# A nanobody on the helical face of a haloacid dehalogenase

The surface covered by this binder was almost entirely helical, formed by two stretches of the target that mixed hydrophobic side chains with serines and charged residues. The target was a haloacid dehalogenase from a Candidatus Bathyarchaeota archaeon, possibly a single domain of it, and the binder was a nanobody (VHH). All structures and binding effects described here were inferred by computation, and none was observed in an experiment.

Target sequence: MNNALEKIIKSATEDLRDREEARDEALGRARRARMLSKQAIQYLHTYETEKASENLEEASKLLSEIIDYADGHRELLFFNQVEDARQEFAEASILFSIN

Starting nanobody: QVQLQESGGGLVQAGGSLRLSCAASGTTISIYSSGWYRQAPGKEREFVATITQFGSTNYADSVKGRFTISRDNAKNTVYLQMNSLKPEDTAVYYCAVALIFGGLKRGDADYWGQGTQVTVSS

Folding the sequences together gives this model.
């Protein structure tokens, strides 16, 4: 295998690893943000407003970090898990605003 | 649909005060993080202040201690109280909102107002 082909293969392999790492970081954050948002809704039902706001501040931070990982990996923004997390956060935020 | 309308800008002498208002329609402002940005001629738009939908505030270093962001949910309005104004504060000020706070940090807000001119003379 010539030197030029070896460089192409190594570059492609590193690019695939970068994409896998960005996906894993984004999906991990999405799952946690969704869980925090669900828990915040439960805190609101029991009138634990301070705990709800703490959860939602952290969920917002996690969702913001996904946007950072999507820089250069825009396909991450279209994953169902990311959209599910955004939706749960939006529902929790609306419930928070009317309590 | 969602609209943001700024008001309260104008001409003021250095050391003076202004209060900017951003009235929202077509939505409930309290579900968004809200922020104020400004753009002087020939410069990039810059962050001034934010308030999250949960109450946390953050300010640019250049305005800390002089500017205060607040909101009045009953009036569906976000405010920027600007005290001890300097000629360097001269800019068009824009109101912006985002559901996810990180959109505001990069100037990627969900909605923007049209802007209001603030001019501080010496």
């Amino acid at each position: 295998m010539n030197n030029a082909l070896e460089k192409i293969i190594k570059s492609a392999t590193e690019d695939l690893r970068d994409r896998e790492e960005a996906r894993d970081e984004a999906l991990g954050r999405a799952r946690r943000a969704r869980m925090l948002s669900k828990q915040a809704i439960q805190y609101l039902h029991t009138y634990e407003t301070e705990k709800a706001s703490e959860n939602l501040e952290e969920a917002s931070k996690l969702l913001s970090e996904i946007i950072d990982y999507a820089d250069g990996h825009r396909e991450l923004l279209f994953f169902n898990q990311v959209e599910d997390a955004r939706q749960e956060f939006a529902e929790a935020s609306i419930l928070f605003s009317i309590n | 649909q969602v609209q943001l309308q700024e008001s309260g800008g104008g001409l003021v002498q250095a050391g003076g005060s202004l209060r900017l208002s951003c009235a929202a329609s077509g939505t409930t402002i309290s579900i968004y993080s809200s922020g104020w940005y400004r753009q002087a001629p020939g410069k990039e738009r810059e962050f001034v202040a934010t308030i999250t939908q949960f109450g946390s505030t953050n300010y640019a270093d250049s305005v800390k201690g002089r500017f205060t962001i607040s909101r009045d949910n009953a009036k569906n309005t976000v405010y920027l109280q600007m005290n001890s104004l300097k000629p360097e504060d001269t800019a068009v000020y824009y109101c912006a909102v985002a559901l996810i706070f990180g959109g505001l940090k990069r100037g990627d807000a969900d909605y923007w107002g049209q802007g209001t001119q603030v001019t501080v003379s010496s």

Residues were numbered sequentially along each chain, without an antibody numbering scheme. Every mutation was in the binder, and each variant was built on and compared with the best design so far, called the reference.

## CDR1, CDR3 and the helical face

Ile31Thr/Gly103Ala altered CDR1 and CDR3 of the starting design, which had no reliable placement and so no contacts to assign. The variant ranked higher and became the reference, carrying both mutations forward. Thr31 rested against the target's Ile94, while Ala103 only grazed its Ile67. Threonine may have fitted better and alanine may have stiffened the loop, but their contributions could not be separated.

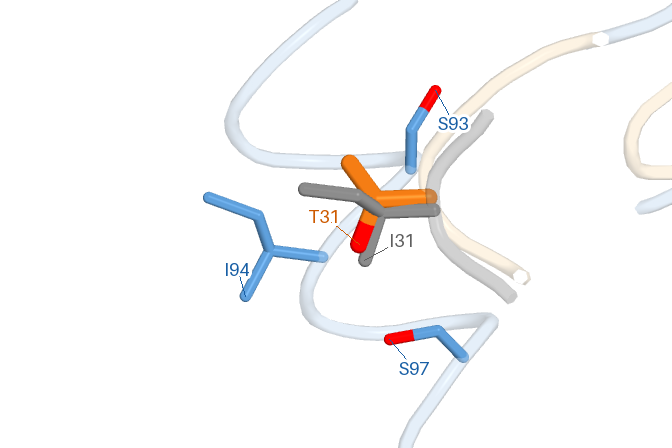
Ile31Thr near target Ser93, Ile94 and Ser97, with the old side chain in gray, the new one in orange and target residues in blue. In every panel, a dashed line is a polar contact in that particular model; the description keeps to bonds found in a majority of the models.

Ser30Leu enlarged a CDR1 residue that had brushed the target's Ser97. It scored below the reference. Leucine pressed more closely against Ser97, but a small polar partner probably offered little reward for a hydrophobic side chain.

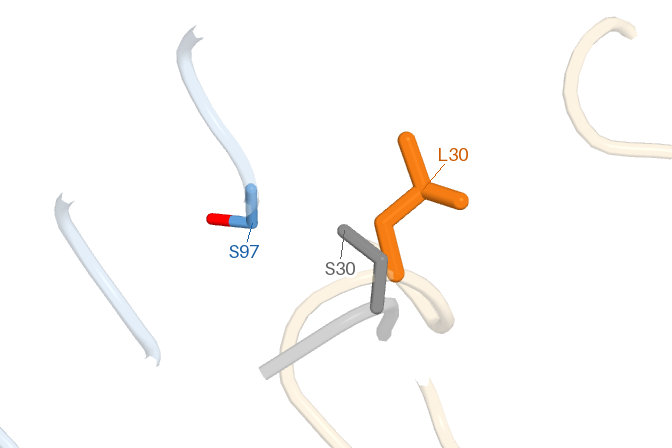
Ser30Leu beside target Ser97.

Thr28Asn/Ile100Thr paired a CDR1 position in light contact with target Ser97 and a CDR3 isoleucine nestled against target Leu63, Ser64, Ile67 and Phe89. The calculation strongly disfavored it, and no dependable pose emerged. A hydroxyl on that largely hydrophobic patch was a plausible cause, although Asn28 could have contributed.

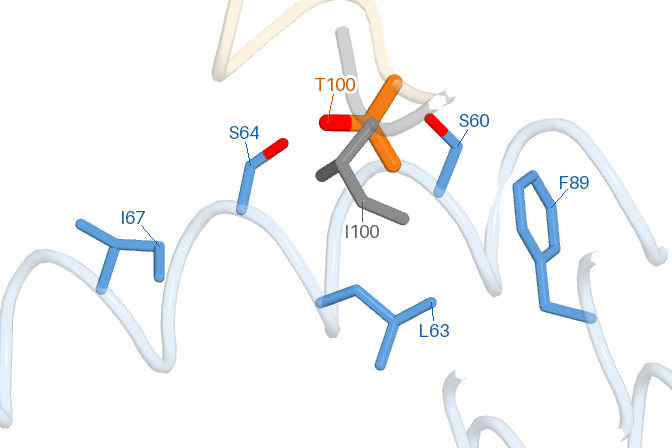
Ile100Thr with target Leu63, Ser64, Ile67 and Phe89.

Thr52Ser/Arg106Gly shortened a CDR2 residue that skimmed target Glu57 and removed a CDR3 arginine salt-bridged to target Asp68 and Asp71. The result was a large predicted loss, with the binder's position left uncertain. Losing the charge pairing seemed the likelier reason, since Thr52 had touched so little.

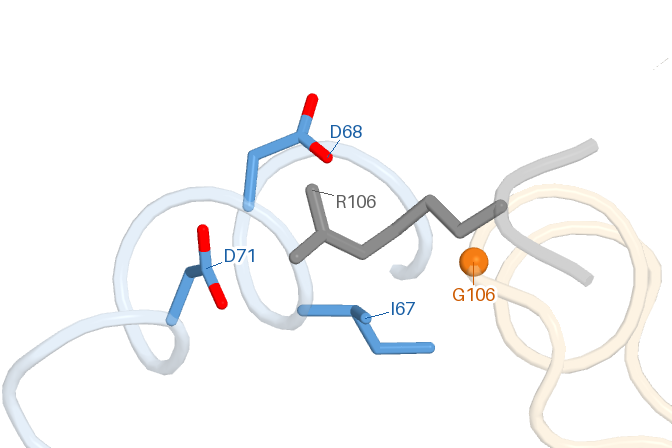
Arg106Gly with target Ile67, Asp68 and Asp71.

## CDR2 and the surface around Phe89

Ser30Lys/Phe54Gln changed the serine at the edge of target Ser97 and a CDR2 phenylalanine lying against target Leu56, Glu57, Phe89 and Phe96. This variant ranked lower. Lys30 reached Phe96 and Ser97, but Gln54 kept only Glu57. The lost hydrophobic packing may have outweighed anything the lysine added.

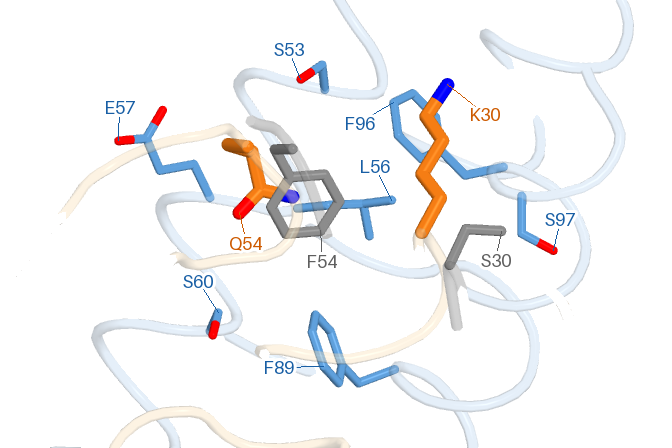
Phe54Gln and Ser30Lys with target Leu56, Glu57, Phe89, Phe96 and Ser97.

Leu99Trp put a bulky ring system in CDR3, where leucine had met the target's Phe89 and Ala90. It was predicted to be severely damaging. The complex could no longer be modelled with confidence, suggesting that the space beside the helix could not take a tryptophan.

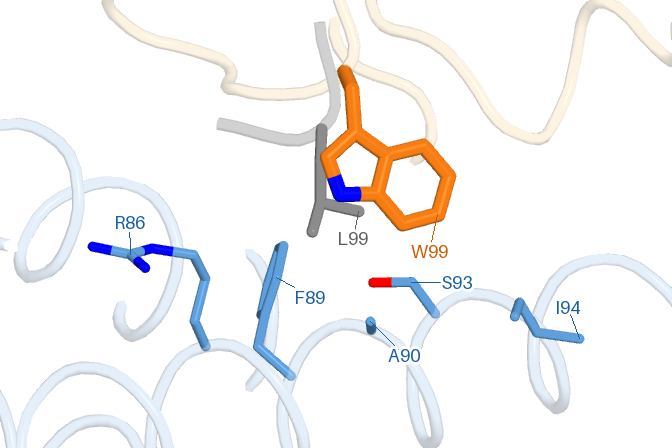
Leu99Trp with target Arg86, Phe89 and Ala90.

Phe54Tyr added a single hydroxyl to the ring that contacted target Leu56, Glu57, Phe89 and Phe96. The variant scored far below the reference and had no trustworthy pose. The tip of the ring probably pointed into a snug, nonpolar space, where a hydroxyl would clash or be buried without a partner.

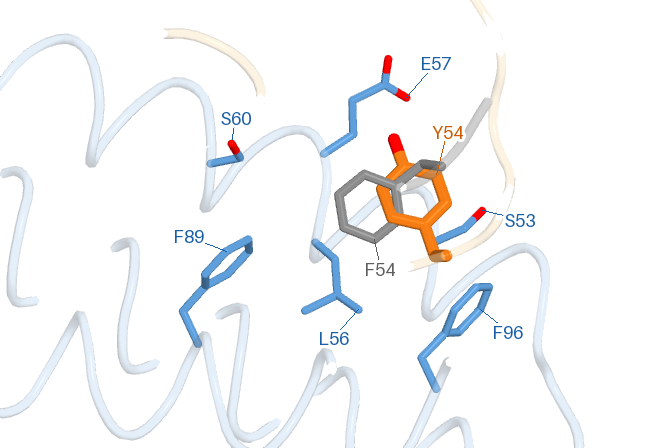
Phe54Tyr with target Leu56, Glu57, Phe89 and Phe96.

## CDR3 and the stretch from Ser60 to Asp71

Ser30Asn/Ile100Arg replaced the serine near target Ser97 and the isoleucine seated on target Leu63, Ser64, Ile67 and Phe89. The pair was disfavored. Asn30 still just reached Ser97, and Arg100 merely brushed Ser64 and Ile67. In CDR2, Thr52 gained packing and a hydrogen bond with target Glu57, and the Phe54 backbone bonded to target Ser53. However, the binder's Ser56 lost its hydrogen bond to Glu57, and Leu99 left Phe89 and Ala90. A long, charged side chain may have lifted CDR3 off the hydrophobic patch.

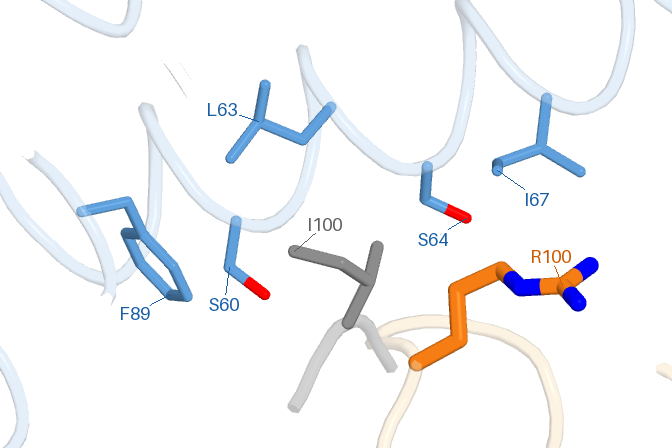
Ile100Arg with target Leu63, Ser64, Ile67 and Phe89.

Gly102Thr gave a side chain to a CDR3 glycine whose backbone hydrogen-bonded to target Ser64. A large predicted loss followed, and the placement became unreliable. Glycine permits close approach and unusual backbone angles, and the loop may have needed either.

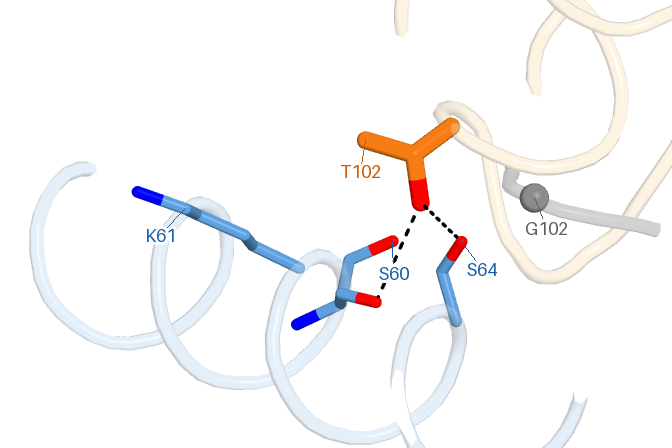
Gly102Thr with target Ser60, Lys61 and Ser64.

Arg106Leu exchanged the partner of target Asp68 and Asp71 for an uncharged residue. It ranked far lower, without a credible pose. Leucine could not pair with carboxylates, and this single mutation supported the idea that the salt bridges helped hold the binder in place.

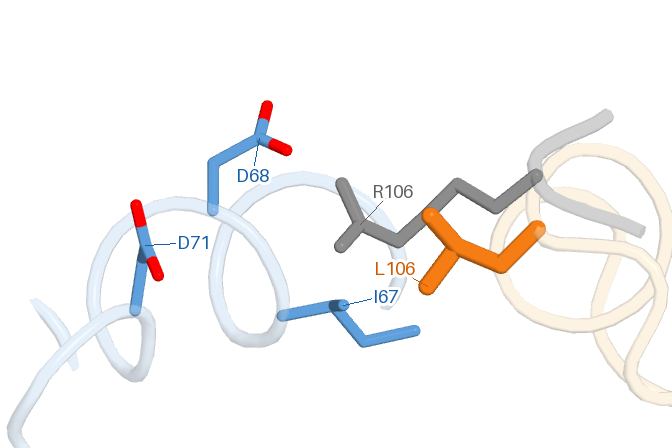
Arg106Leu with target Ile67, Asp68 and Asp71.

## The hydrophobic patch between the helices

Phe54Asn put a small amide in place of the ring that lay on target Leu56, Glu57, Phe89 and Phe96. The calculation disfavored it. The binder adopted a different pose, in which Asn54 had no lasting contact with the target. Together with the glutamine and tyrosine variants, this suggested that a fully nonpolar ring helped set the binder's orientation.

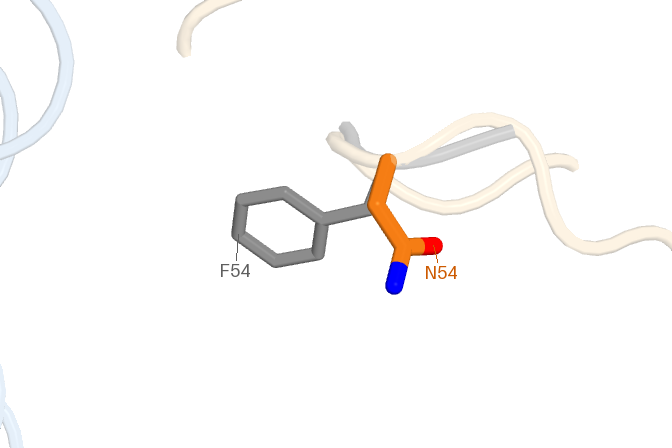
Phe54Asn, with the old binder laid onto the new pose and no target residue near enough to draw.

Ser30Thr/Ile100Thr introduced threonine both at the light contact with target Ser97 and at the position covering target Leu63, Ser64, Ile67 and Phe89. It was predicted to be highly damaging, and no firm placement was found. Thr100 had now appeared in two variants with this result, which cast suspicion on its polarity, though it was never tested alone.

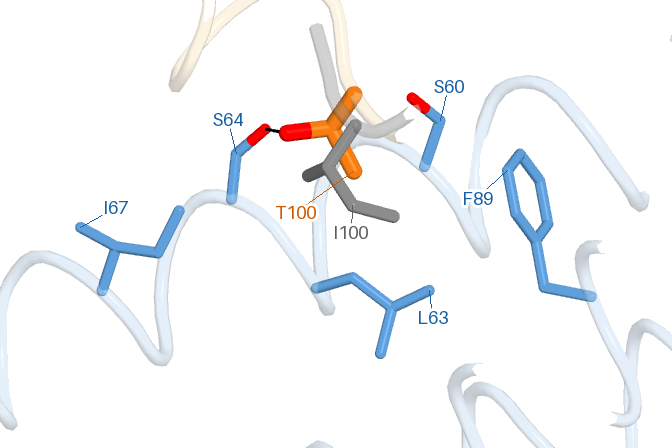
Ile100Thr with target Ser60, Leu63, Ser64, Ile67 and Phe89.

Ile100Val/Phe101Tyr trimmed that same isoleucine and added a hydroxyl to the next CDR3 residue, which had only grazed target Ser60 and Ser64. The variant scored above the reference and replaced it. Val100 retained Leu63 and Phe89, while Tyr101 settled against Ser60, Lys61 and Ser64. Thr52 and the Ser56 backbone gained hydrogen bonds to target Glu57, and Leu99 reached target Arg86.

Valine has nearly the shape of threonine but lacks its hydroxyl, so the contrast suggested that position 100 needed to stay nonpolar. Tyrosine plausibly suited the polar surface beside it. Neither mutation could be credited alone, and both were carried forward.

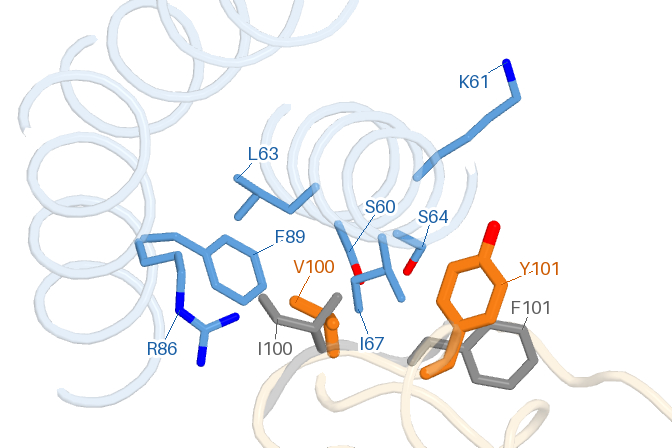
Ile100Val and Phe101Tyr with target Ser60, Lys61, Leu63, Ser64 and Phe89.

## The acidic residues Glu57, Asp68 and Asp71

Thr52Asp/Phe54Tyr changed the threonine that now packed against and hydrogen-bonded to target Glu57, along with the ring on target Leu56, Glu57, Phe89 and Phe96. The variant ranked far lower and could not be placed reliably. Aspartate might have repelled Glu57, but Phe54Tyr had already produced such an outcome alone, so the cost of Asp52 remained unknown.

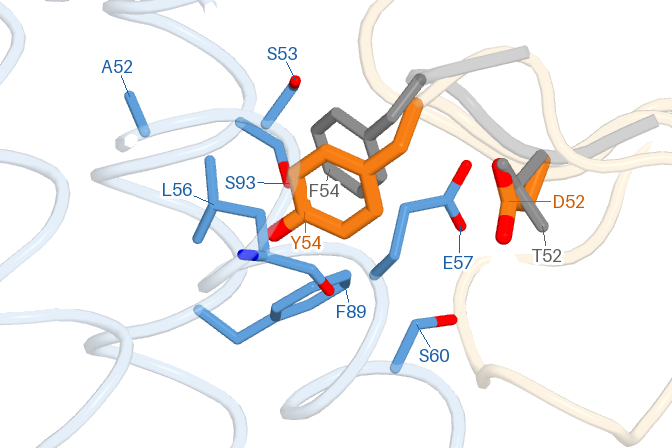
Phe54Tyr and Thr52Asp near target Leu56, Glu57 and Phe89, with the variant laid onto the earlier design's pose.

Tyr101Val/Arg106Trp replaced the ring on target Ser60, Lys61 and Ser64 and the arginine paired with target Asp68 and Asp71. This brought a large predicted loss. Val101 made only glancing contact with the two serines, and the Ser56 backbone lost its bond to target Glu57. Trp106 lay against Ile67 and Asp71 and hydrogen-bonded to Asp68, but it carried no charge. Both the reduced packing and the missing salt bridges could have mattered.

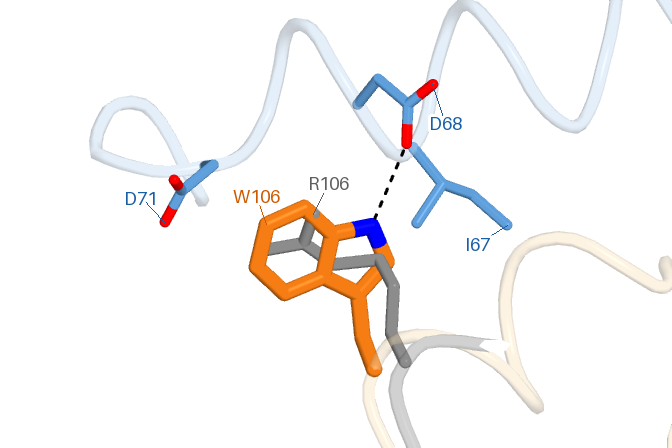
Arg106Trp with target Ile67, Asp68 and Asp71.

## The base of CDR1 and the CDR3 contacts with Ala90 and Ser64

Ser34Ala removed a hydroxyl from a CDR1 residue that had no persistent contact with the target. It was predicted to be advantageous, and the variant became the reference. Ala34 made no regular contact either, so the interface did not explain the gain. Better packing within the nanobody was one possibility.

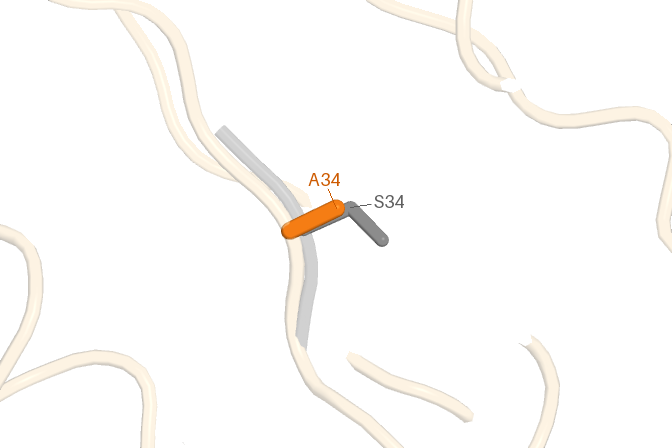
Ser34Ala, with no target residue close enough to be drawn.

Leu99Met/Gly102Asp altered the leucine on target Arg86, Phe89 and Ala90 and the glycine bonded through its backbone to target Ser64. The calculation strongly disfavored the pair and gave no convincing pose. Aspartate may have crowded the loop as threonine seemed to, while the effect of methionine could not be isolated.

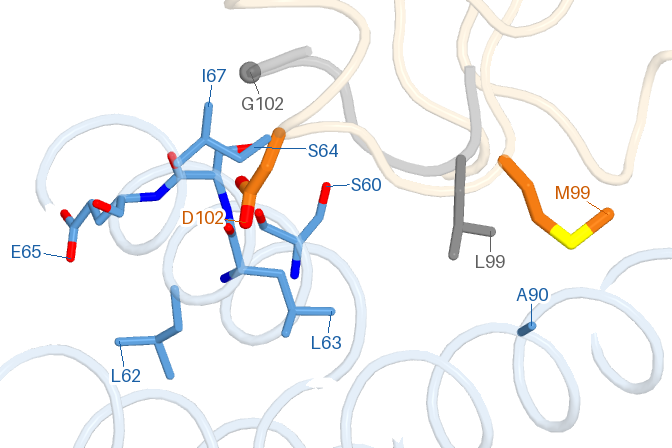
Gly102Asp and Leu99Met near target Ser60, Ser64 and Ala90, with the variant laid onto the earlier design's pose.

Leu99Val shortened the side chain that spanned target Arg86, Phe89 and Ala90. It scored far below the reference, leaving the pose unresolved. Since both a larger and a smaller hydrophobic residue had fared badly alone, leucine's particular length and branching appeared to matter.

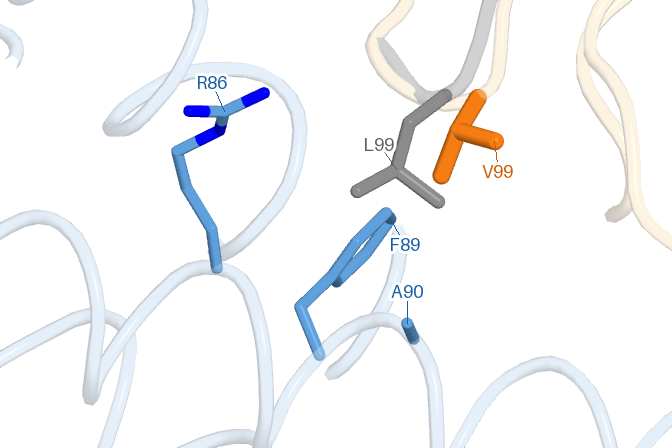
Leu99Val with target Arg86, Phe89 and Ala90.

## What the target wanted from a binder

The best design carried Ile31Thr/Ser34Ala/Ile100Val/Phe101Tyr/Gly103Ala. It ranked far higher than the start, and its predicted interface was moderately confident.

Final nanobody: QVQLQESGGGLVQAGGSLRLSCAASGTTISTYSAGWYRQAPGKEREFVATITQFGSTNYADSVKGRFTISRDNAKNTVYLQMNSLKPEDTAVYYCAVALVYGALKRGDADYWGQGTQVTVSS

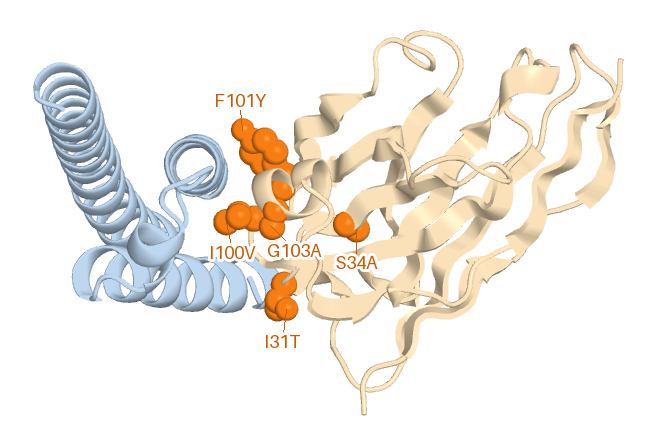
The whole final complex, with the target in pale blue, the binder in pale orange and the side chains that differ from the start as orange spheres.

The predictions favored closely fitted nonpolar side chains around the target's Phe89. The binder's Phe54 covered it along with Leu56, Glu57, Ser93 and Phe96. Leu99 met it together with Arg86 and Ala90, and Val100 shared it with Leu63. To one side, Thr31 rested on target Ile94.

Around this core, the predictions favored partners matched to the polar surface. The binder's Thr52 and Ser56 hydrogen-bonded to target Glu57, Tyr101 covered Ser60, Lys61 and Ser64, and the Gly102 backbone bonded to Ser64. Arg106 lay on Ile67 and supplied a positive charge to Asp68 and Asp71. Away from the contacts, alanine was preferred to serine at binder position 34.

The calculations argued against polar groups at binder positions 54 and 100, a resized side chain at 99, a side chain at 102 and loss of the charge at 106, although the evidence at 100 came only from paired mutations. Enlarging Ser30 never gave a predicted gain, even when it added contact.